Engineer: The target is A-type ATP synthase subunit F from the Asgard group.

Target sequence: MSVPQRTKIVSIGDEETSLGFKLAGISKVYTEEPEKASSLLRSLAEDPELAILIITEEVAKANKDTIKRITINPYPVIVEVPGKKAQYDSAEDKVRALIKMALGIDIEM

Starting minibinder: MSRAERIRRMRDRVLEQLAKKTAEKMGMIERETGSKRALRELREAPERAATIISVFFFLPELS

The predicted pose of the binder on its target:
């Protein structure tokens, strides 16, 4: 039997983000509300095979203290990513919408 | 700035974050243990993660 090694990569995010990471090659993805992710984060931090934990920025913002405690150790490496909604709802998109409202040009919601 | 360029900048920012955090952790492992196995494991997993992240950001352009 081989000794367990740190080879796992997992993600925590919303449903769309989790689907994206599943399609990108993560075998185990977790869908969880940011405010409810604290116990999952602590449980995953104890996994001796976990190398990298990818989380959405929303999860990170809601769990800053838990993440700070986890990162005292070398593993897992926590990587924060914008979720799928954030990719489509950029600052440029928000500015464009504000300009359209101010000028009265083609405001579609 | 185009939507594709915004997404590429997001991807690049995340990949830079991964590289920085991995380098910090490799330094920590080297100082505390000196284990070549632990250092090798930390290098191999980030390479897989970078591919996964790149594909993740690429997916919206396929739809």
């Amino acid at each position: 039997m081989s000794v367990p090694q740190r080879t796992k990569i997992v993600s925590i995010g919303d449903e769309e983000t989790s689907l994206g990471f599943k399609l990108a090659g993560i075998s185990k993805v977790y869908t969880e509300e940011p405010e409810k992710a604290s116990s999952l984060l602590r449980s995953l931090a104890e996994d001796p095979e976990l190398a990298i934990l990818i989380i959405t920025e929303e999860v990170a913002k809601a769990n800053k203290d838990t993440i700070k405690r986890i990162t005292i150790n070398p593993y897992p490496v926590i990587v924060e990513v914008p979720g799928k909604k954030a990719q489509y709802d950029s600052a440029e998109d928000k500015v464009r919408a504000l300009i359209k409202m101010a000028l009265g040009i083609d405001i579609e919601m | 700035m185009s939507r594709a360029e915004r997404i590429r900048r997001m991807r690049d920012r995340v990949l830079e974050q991964l590289a920085k955090k991995t380098a910090e952790k490799m330094g920590m492992i080297e100082r505390e243990t000196g284990s070549k196995r632990a250092l090798r494991e930390l290098r191999e997993a980030p390479e897989r993660a970078a591919t996964i992240i790149s594909v993740f950001f690429f997916l919206p352009e396929l739809s």

Analyst: All structures and binding effects here are computed predictions, with no experimental test behind them.

Engineer: The first step is K25L/R37P in the binder. What happens?

Analyst: K25, on helix 1, hydrogen-bonds to the backbone of target T71 and N73 and rests against P74 and V77. R37, on helix 2, grazes target V3, P4 and Q5. The pair is predicted to weaken binding greatly and is dropped. No reliable pose emerges. Leucine cannot make lysine's side-chain hydrogen bonds, and proline may disturb the helix, so either could be responsible.

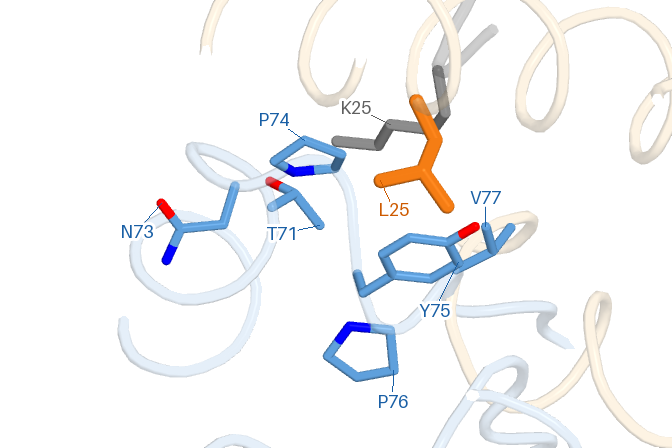
K25L overlaid on the earlier pose near target T71, N73 and P74, with the old side chain gray, the new one orange and target residues blue. Only one of the repeated predictions is pictured each time, with dashes for its possible hydrogen bonds; only those that persist from model to model count as bonds in the text.

Engineer: What about R37E/E41Q, where E41 lies against target Q5?

Analyst: Predicted affinity is about the same, so the start remains the baseline. E37 has no stable contact, while Q41 keeps target Q5 and bonds to the backbone of target R6. R37's light contacts appear dispensable.

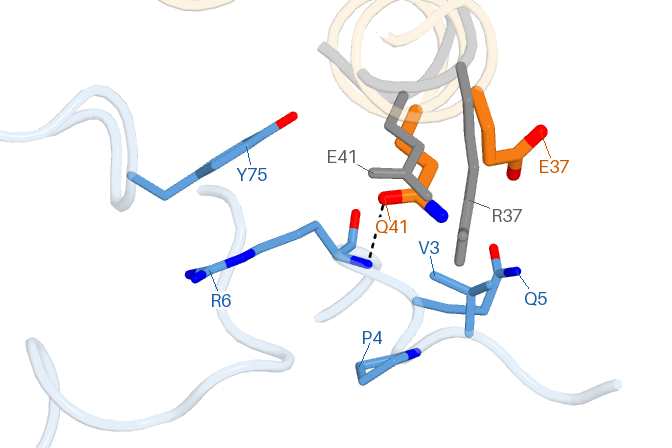
R37E/E41Q near target P4, Q5 and R6.

Engineer: And V55M/F56H?

Analyst: V55 touches target A24. F56 sits against target T17, G20, F21 and K84, with a backbone hydrogen bond to K84. The variant is inferior by the score and is set aside. Those contacts persist, and H56 adds a hydrogen bond to target Q87. A polar ring may suit this largely nonpolar patch less well, though M55 could contribute, as could binder R3 nearing the like-charged target R96.

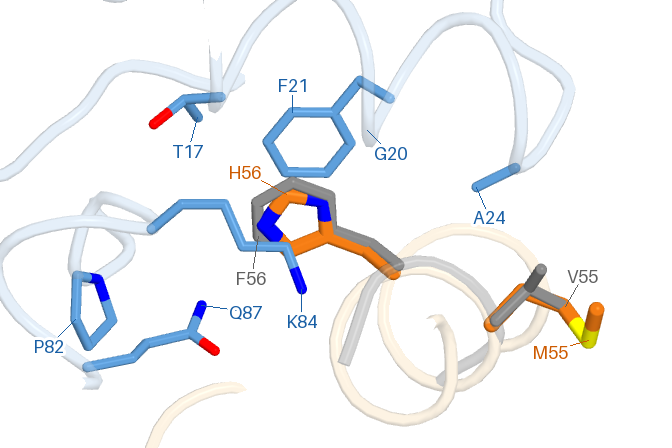
V55M/F56H with target T17, G20, F21, A24 and Q87.

Engineer: Binder P60 rests on target K84 and Y88. How does P60V fare?

Analyst: It is predicted to strengthen binding and becomes the baseline. V60 only brushes target Q87, and the binder loses contact with target Y88 and backbone bonds to Y75. The contacts don't explain the gain.

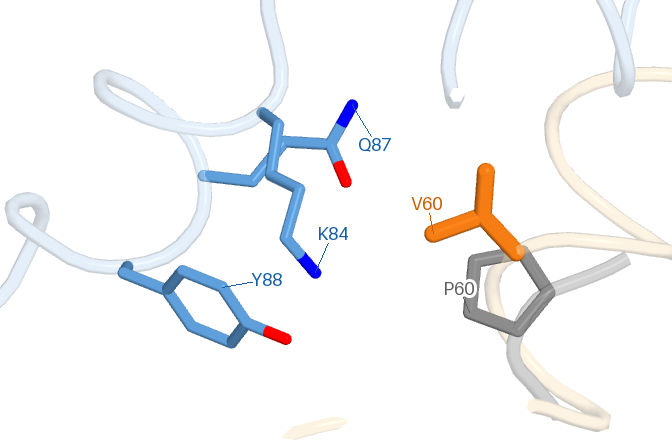
P60V beside target K84, Q87 and Y88.

Engineer: What does K21H/K25R do?

Analyst: K21 bonds to the target backbone at I78, and K25 at T71 and N73. The pair is predicted to be tolerated, leaving the baseline unchanged. Both replacements preserve those bonds, suggesting that hydrogen bonding matters more here than lysine itself.

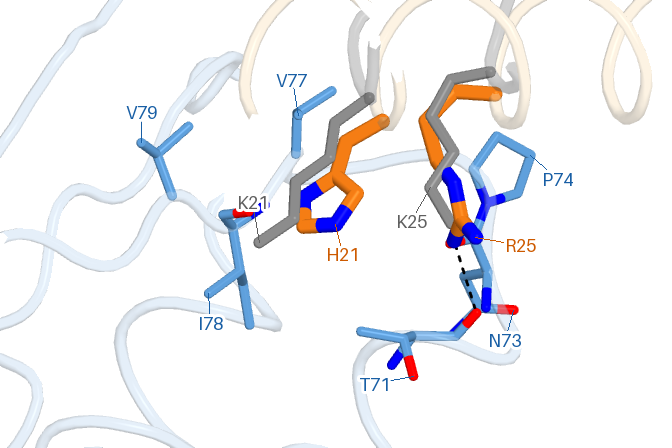
K21H/K25R along target T71, N73 and I78.

Engineer: L42 leans on target Y75. What comes of L42V?

Analyst: Predicted binding hardly moves, so leucine stays. The shorter valine only skims Y75, which suggests that close packing there is not essential.

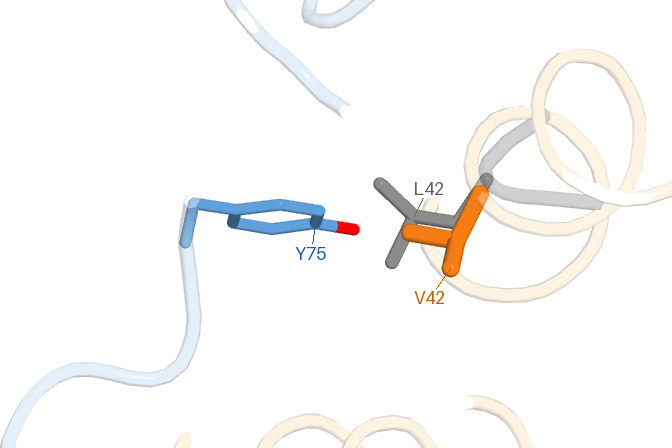
L42V next to target Y75.

Engineer: How about K20R/V55T?

Analyst: K20 has no lasting target contact, and V55 meets target A24. The variant is level with the baseline by the score and isn't kept. R20 remains unengaged, while T55 still meets A24, probably because threonine resembles valine in shape.

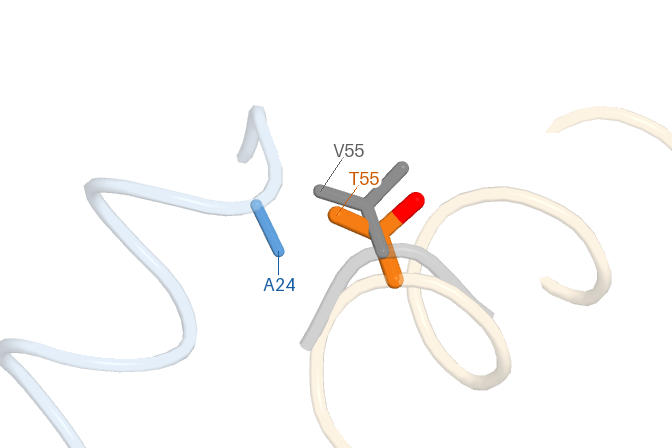
V55T beside target A24.

Engineer: And K21R, at the lysine that bonds to target I78?

Analyst: Predicted affinity is essentially unchanged, and K21 stays. Arginine keeps the backbone bond and adds a salt bridge to target E80. The cost of taking those charges out of water may offset their attraction.

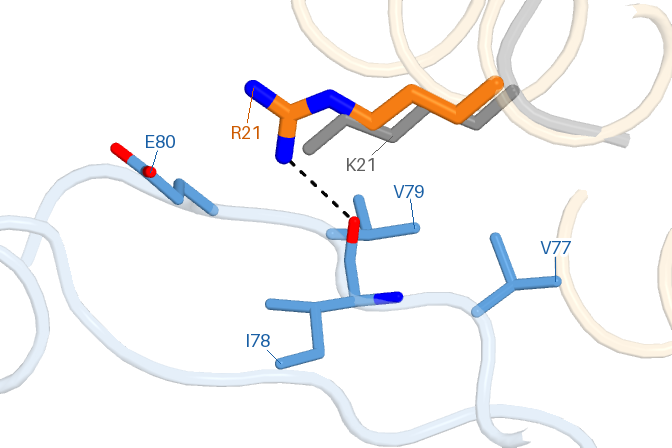
K21R with target I78 and E80.

Engineer: Binder A50 makes no consistent target contact. Does A50V matter?

Analyst: It is predicted to be neutral and isn't adopted. Valine finds no partner either, so its extra nonpolar surface presumably goes unused.

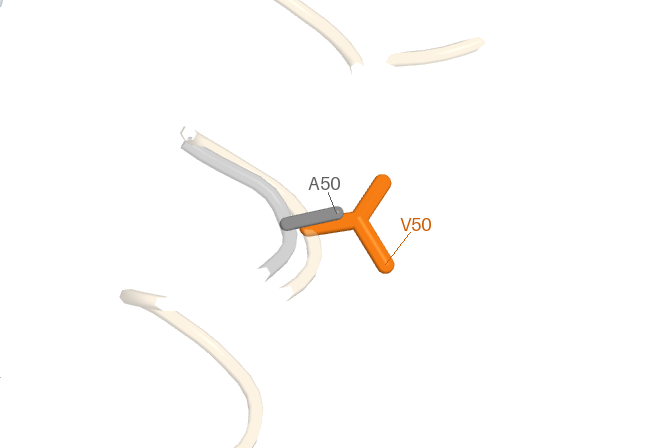
A50V, with no target residue close enough to draw.

Engineer: What happens with M10R/K21R?

Analyst: M10 lies against target P82, and K21 bonds to target I78. The pair is neither superior nor inferior by the score, so the baseline holds. R21 retains its bond, while R10 exchanges nonpolar packing for a hydrogen bond to the backbone of target A86, apparently an even trade.

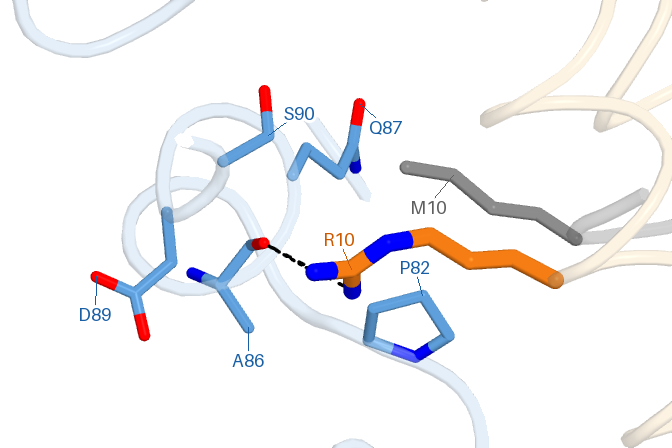
M10R near target P82 and A86.

Engineer: L42 touches target Y75, and A49 touches target I52. What about L42I/A49T?

Analyst: The mutations are predicted to be tolerated but aren't carried forward. I42 loosens its contact with Y75, and T49 stays against target I52. Threonine's methyl group may stand in for alanine's.

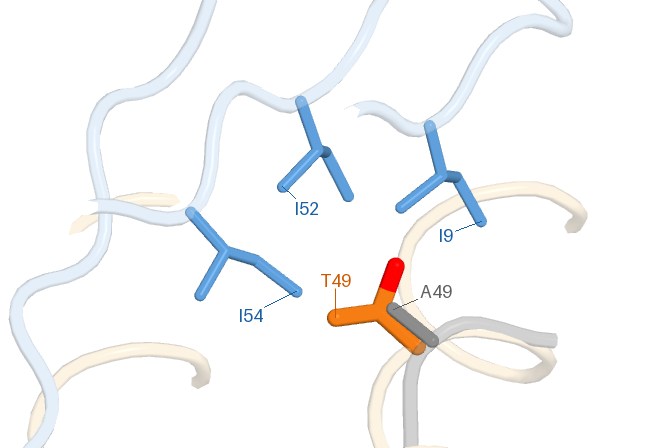
A49T with target I9, I52 and I54.

Engineer: And K21V/I52V?

Analyst: K21 has its bond to target I78, and the binder's own I52 sits against target F21 and I26. Predicted affinity is similar, so the baseline stands. V52 keeps both partners, while V21 gives up the bond and meets target V77. That bond seems replaceable, although new contacts from binder R37, A38 and E41 may compensate.

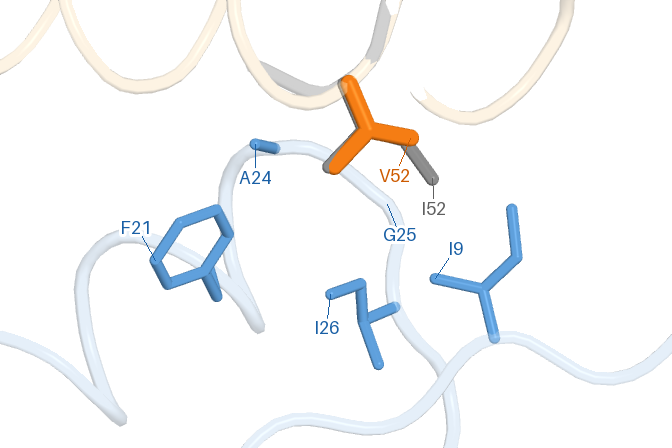
Binder I52V beside target F21 and I26.

Engineer: Neither E32 nor L39 steadily engages the target. What does E32R/L39A do?

Analyst: It is predicted to be advantageous, and both mutations join P60V in the baseline. R32 hydrogen-bonds to the backbone of target I72, while A39 stays out of contact. Arginine can donate a bond to a backbone carbonyl as glutamate cannot, a plausible reason, but neither mutation is tested alone.

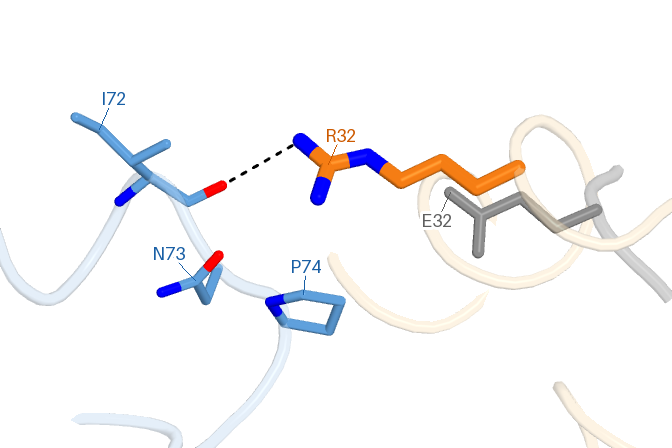
E32R near target I72, N73 and P74.

Engineer: E41 now just grazes target Q5. How does E41T compare?

Analyst: It roughly ties by the score and is left out. T41 brushes target Y75, and binder L42 picks up target V77. Position 41 looks peripheral.

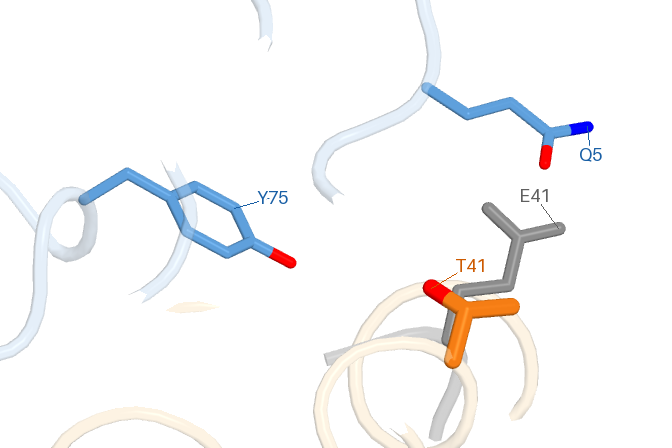
E41T with target Q5 and Y75.

Engineer: And A38K/E41T, given that A38 has no stable contact in this baseline?

Analyst: Predicted binding shows no real change, so neither is retained. K38 finds no partner and T41 again skims target Y75, so the added charge probably has little to act on.

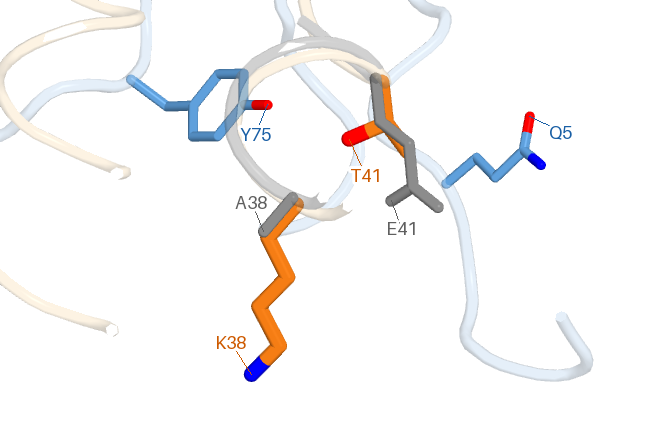
A38K/E41T near target Q5 and Y75.

Engineer: What about Q17M/F56V?

Analyst: Binder Q17 lies along target V79 and E80 and bonds to the E80 backbone. F56 covers target T17, G20, F21 and Q87. Predicted affinity is far lower, and the pair is rejected. M17 keeps the packing without the bond, and V56 reaches only F21. Binder R6 and L59 also lose contacts. Both the missing bond and the missing ring could contribute.

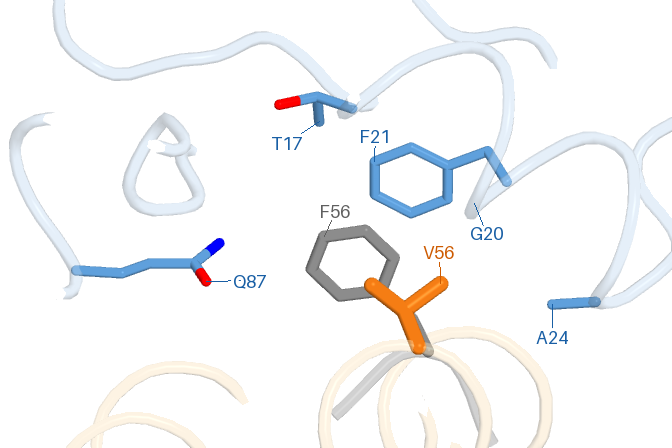
F56V with target T17, G20, F21 and Q87.

Engineer: How does E41T/P46A fare?

Analyst: E41 lightly touches target Q5, and P46 rests on target I52. This variant is superior by the score and becomes the baseline. T41 grazes target Q5, R6 and T7, and A46 eases off target I52, while binder I53 meets target I54 and L42 meets target V77. Since E41T alone is neutral, the gain points to P46A or the combination. Removing proline may let helix 2 settle differently.

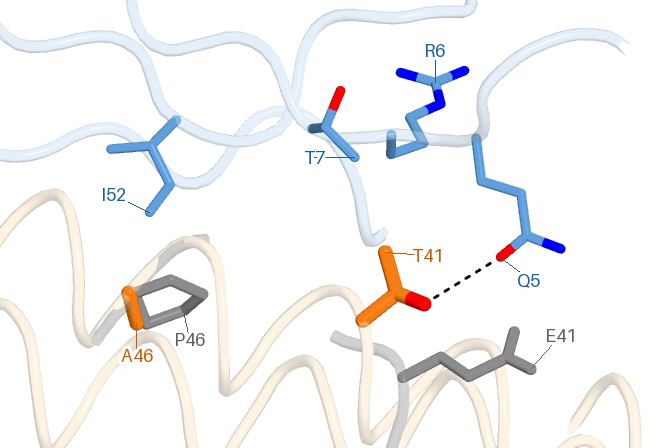
E41T/P46A near target Q5, R6, T7 and I52.

Engineer: And A46V/F57R?

Analyst: A46 is in slight contact with target I52, and F57 sits against target P82. The pair is predicted to be severely damaging and is discarded. V46 presses on target I52, R57 bonds to the P82 backbone, and binder I53 loses target I54. Replacing aromatic packing with a charge may be costly, or bulk at 46 may shift the helix. This step cannot separate them.

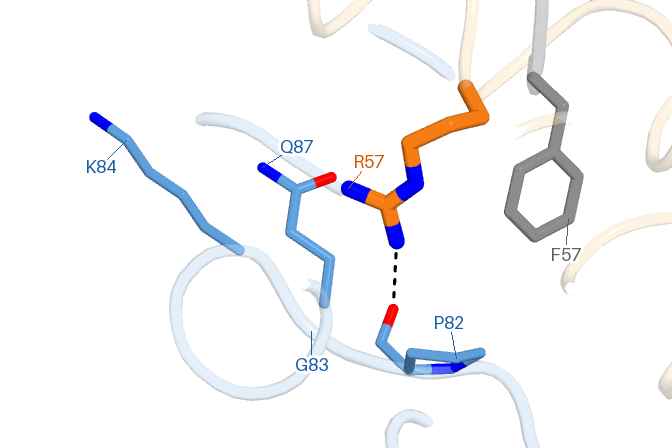
F57R near target P82, G83, K84 and Q87, with the old binder overlaid on the new pose.

Engineer: Which design is best overall?

Analyst: The one carrying E32R/L39A/E41T/P46A/V60 in place of the original residues, that last change being P60V. Its predicted affinity is far higher than the start's, and its interface is confidently modeled.

Final sequence: MSRAERIRRMRDRVLEQLAKKTAEKMGMIERRTGSKRAARTLREAAERAATIISVFFFLVELS

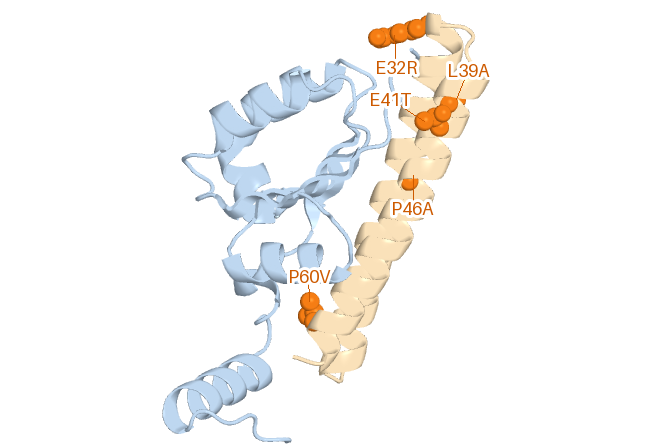
The final complex, with the target pale blue, the binder pale orange and side chains that differ from the start as orange spheres.

Engineer: So what does this target want from a binder?

Analyst: On helix 1, the predictions favor side chains that hydrogen-bond to the target backbone: glutamine at 17 for E80, and lysine or arginine at 25 for T71 and N73. Position 21 is more permissive. Binder M10, V14, L18, M28 and I29 supply nonpolar packing, and binder R6 pairs with target D93. R32 with A39 is favored, although R32's bond is absent from the final model.

On helix 2, they favor aromatic rings at 56, against target T17, G20 and F21, and at 57, against target P82. Binder L42, A49, I52, I53, V55 and L59 extend that nonpolar face, and alanine at 46 and valine at 60 are preferred to proline.

Extra polar contacts do not reliably raise predicted affinity. The changes to avoid are nonpolar replacements at 17 or 25 and small or polar ones at 56 or 57, though each of those warnings rests on paired mutations.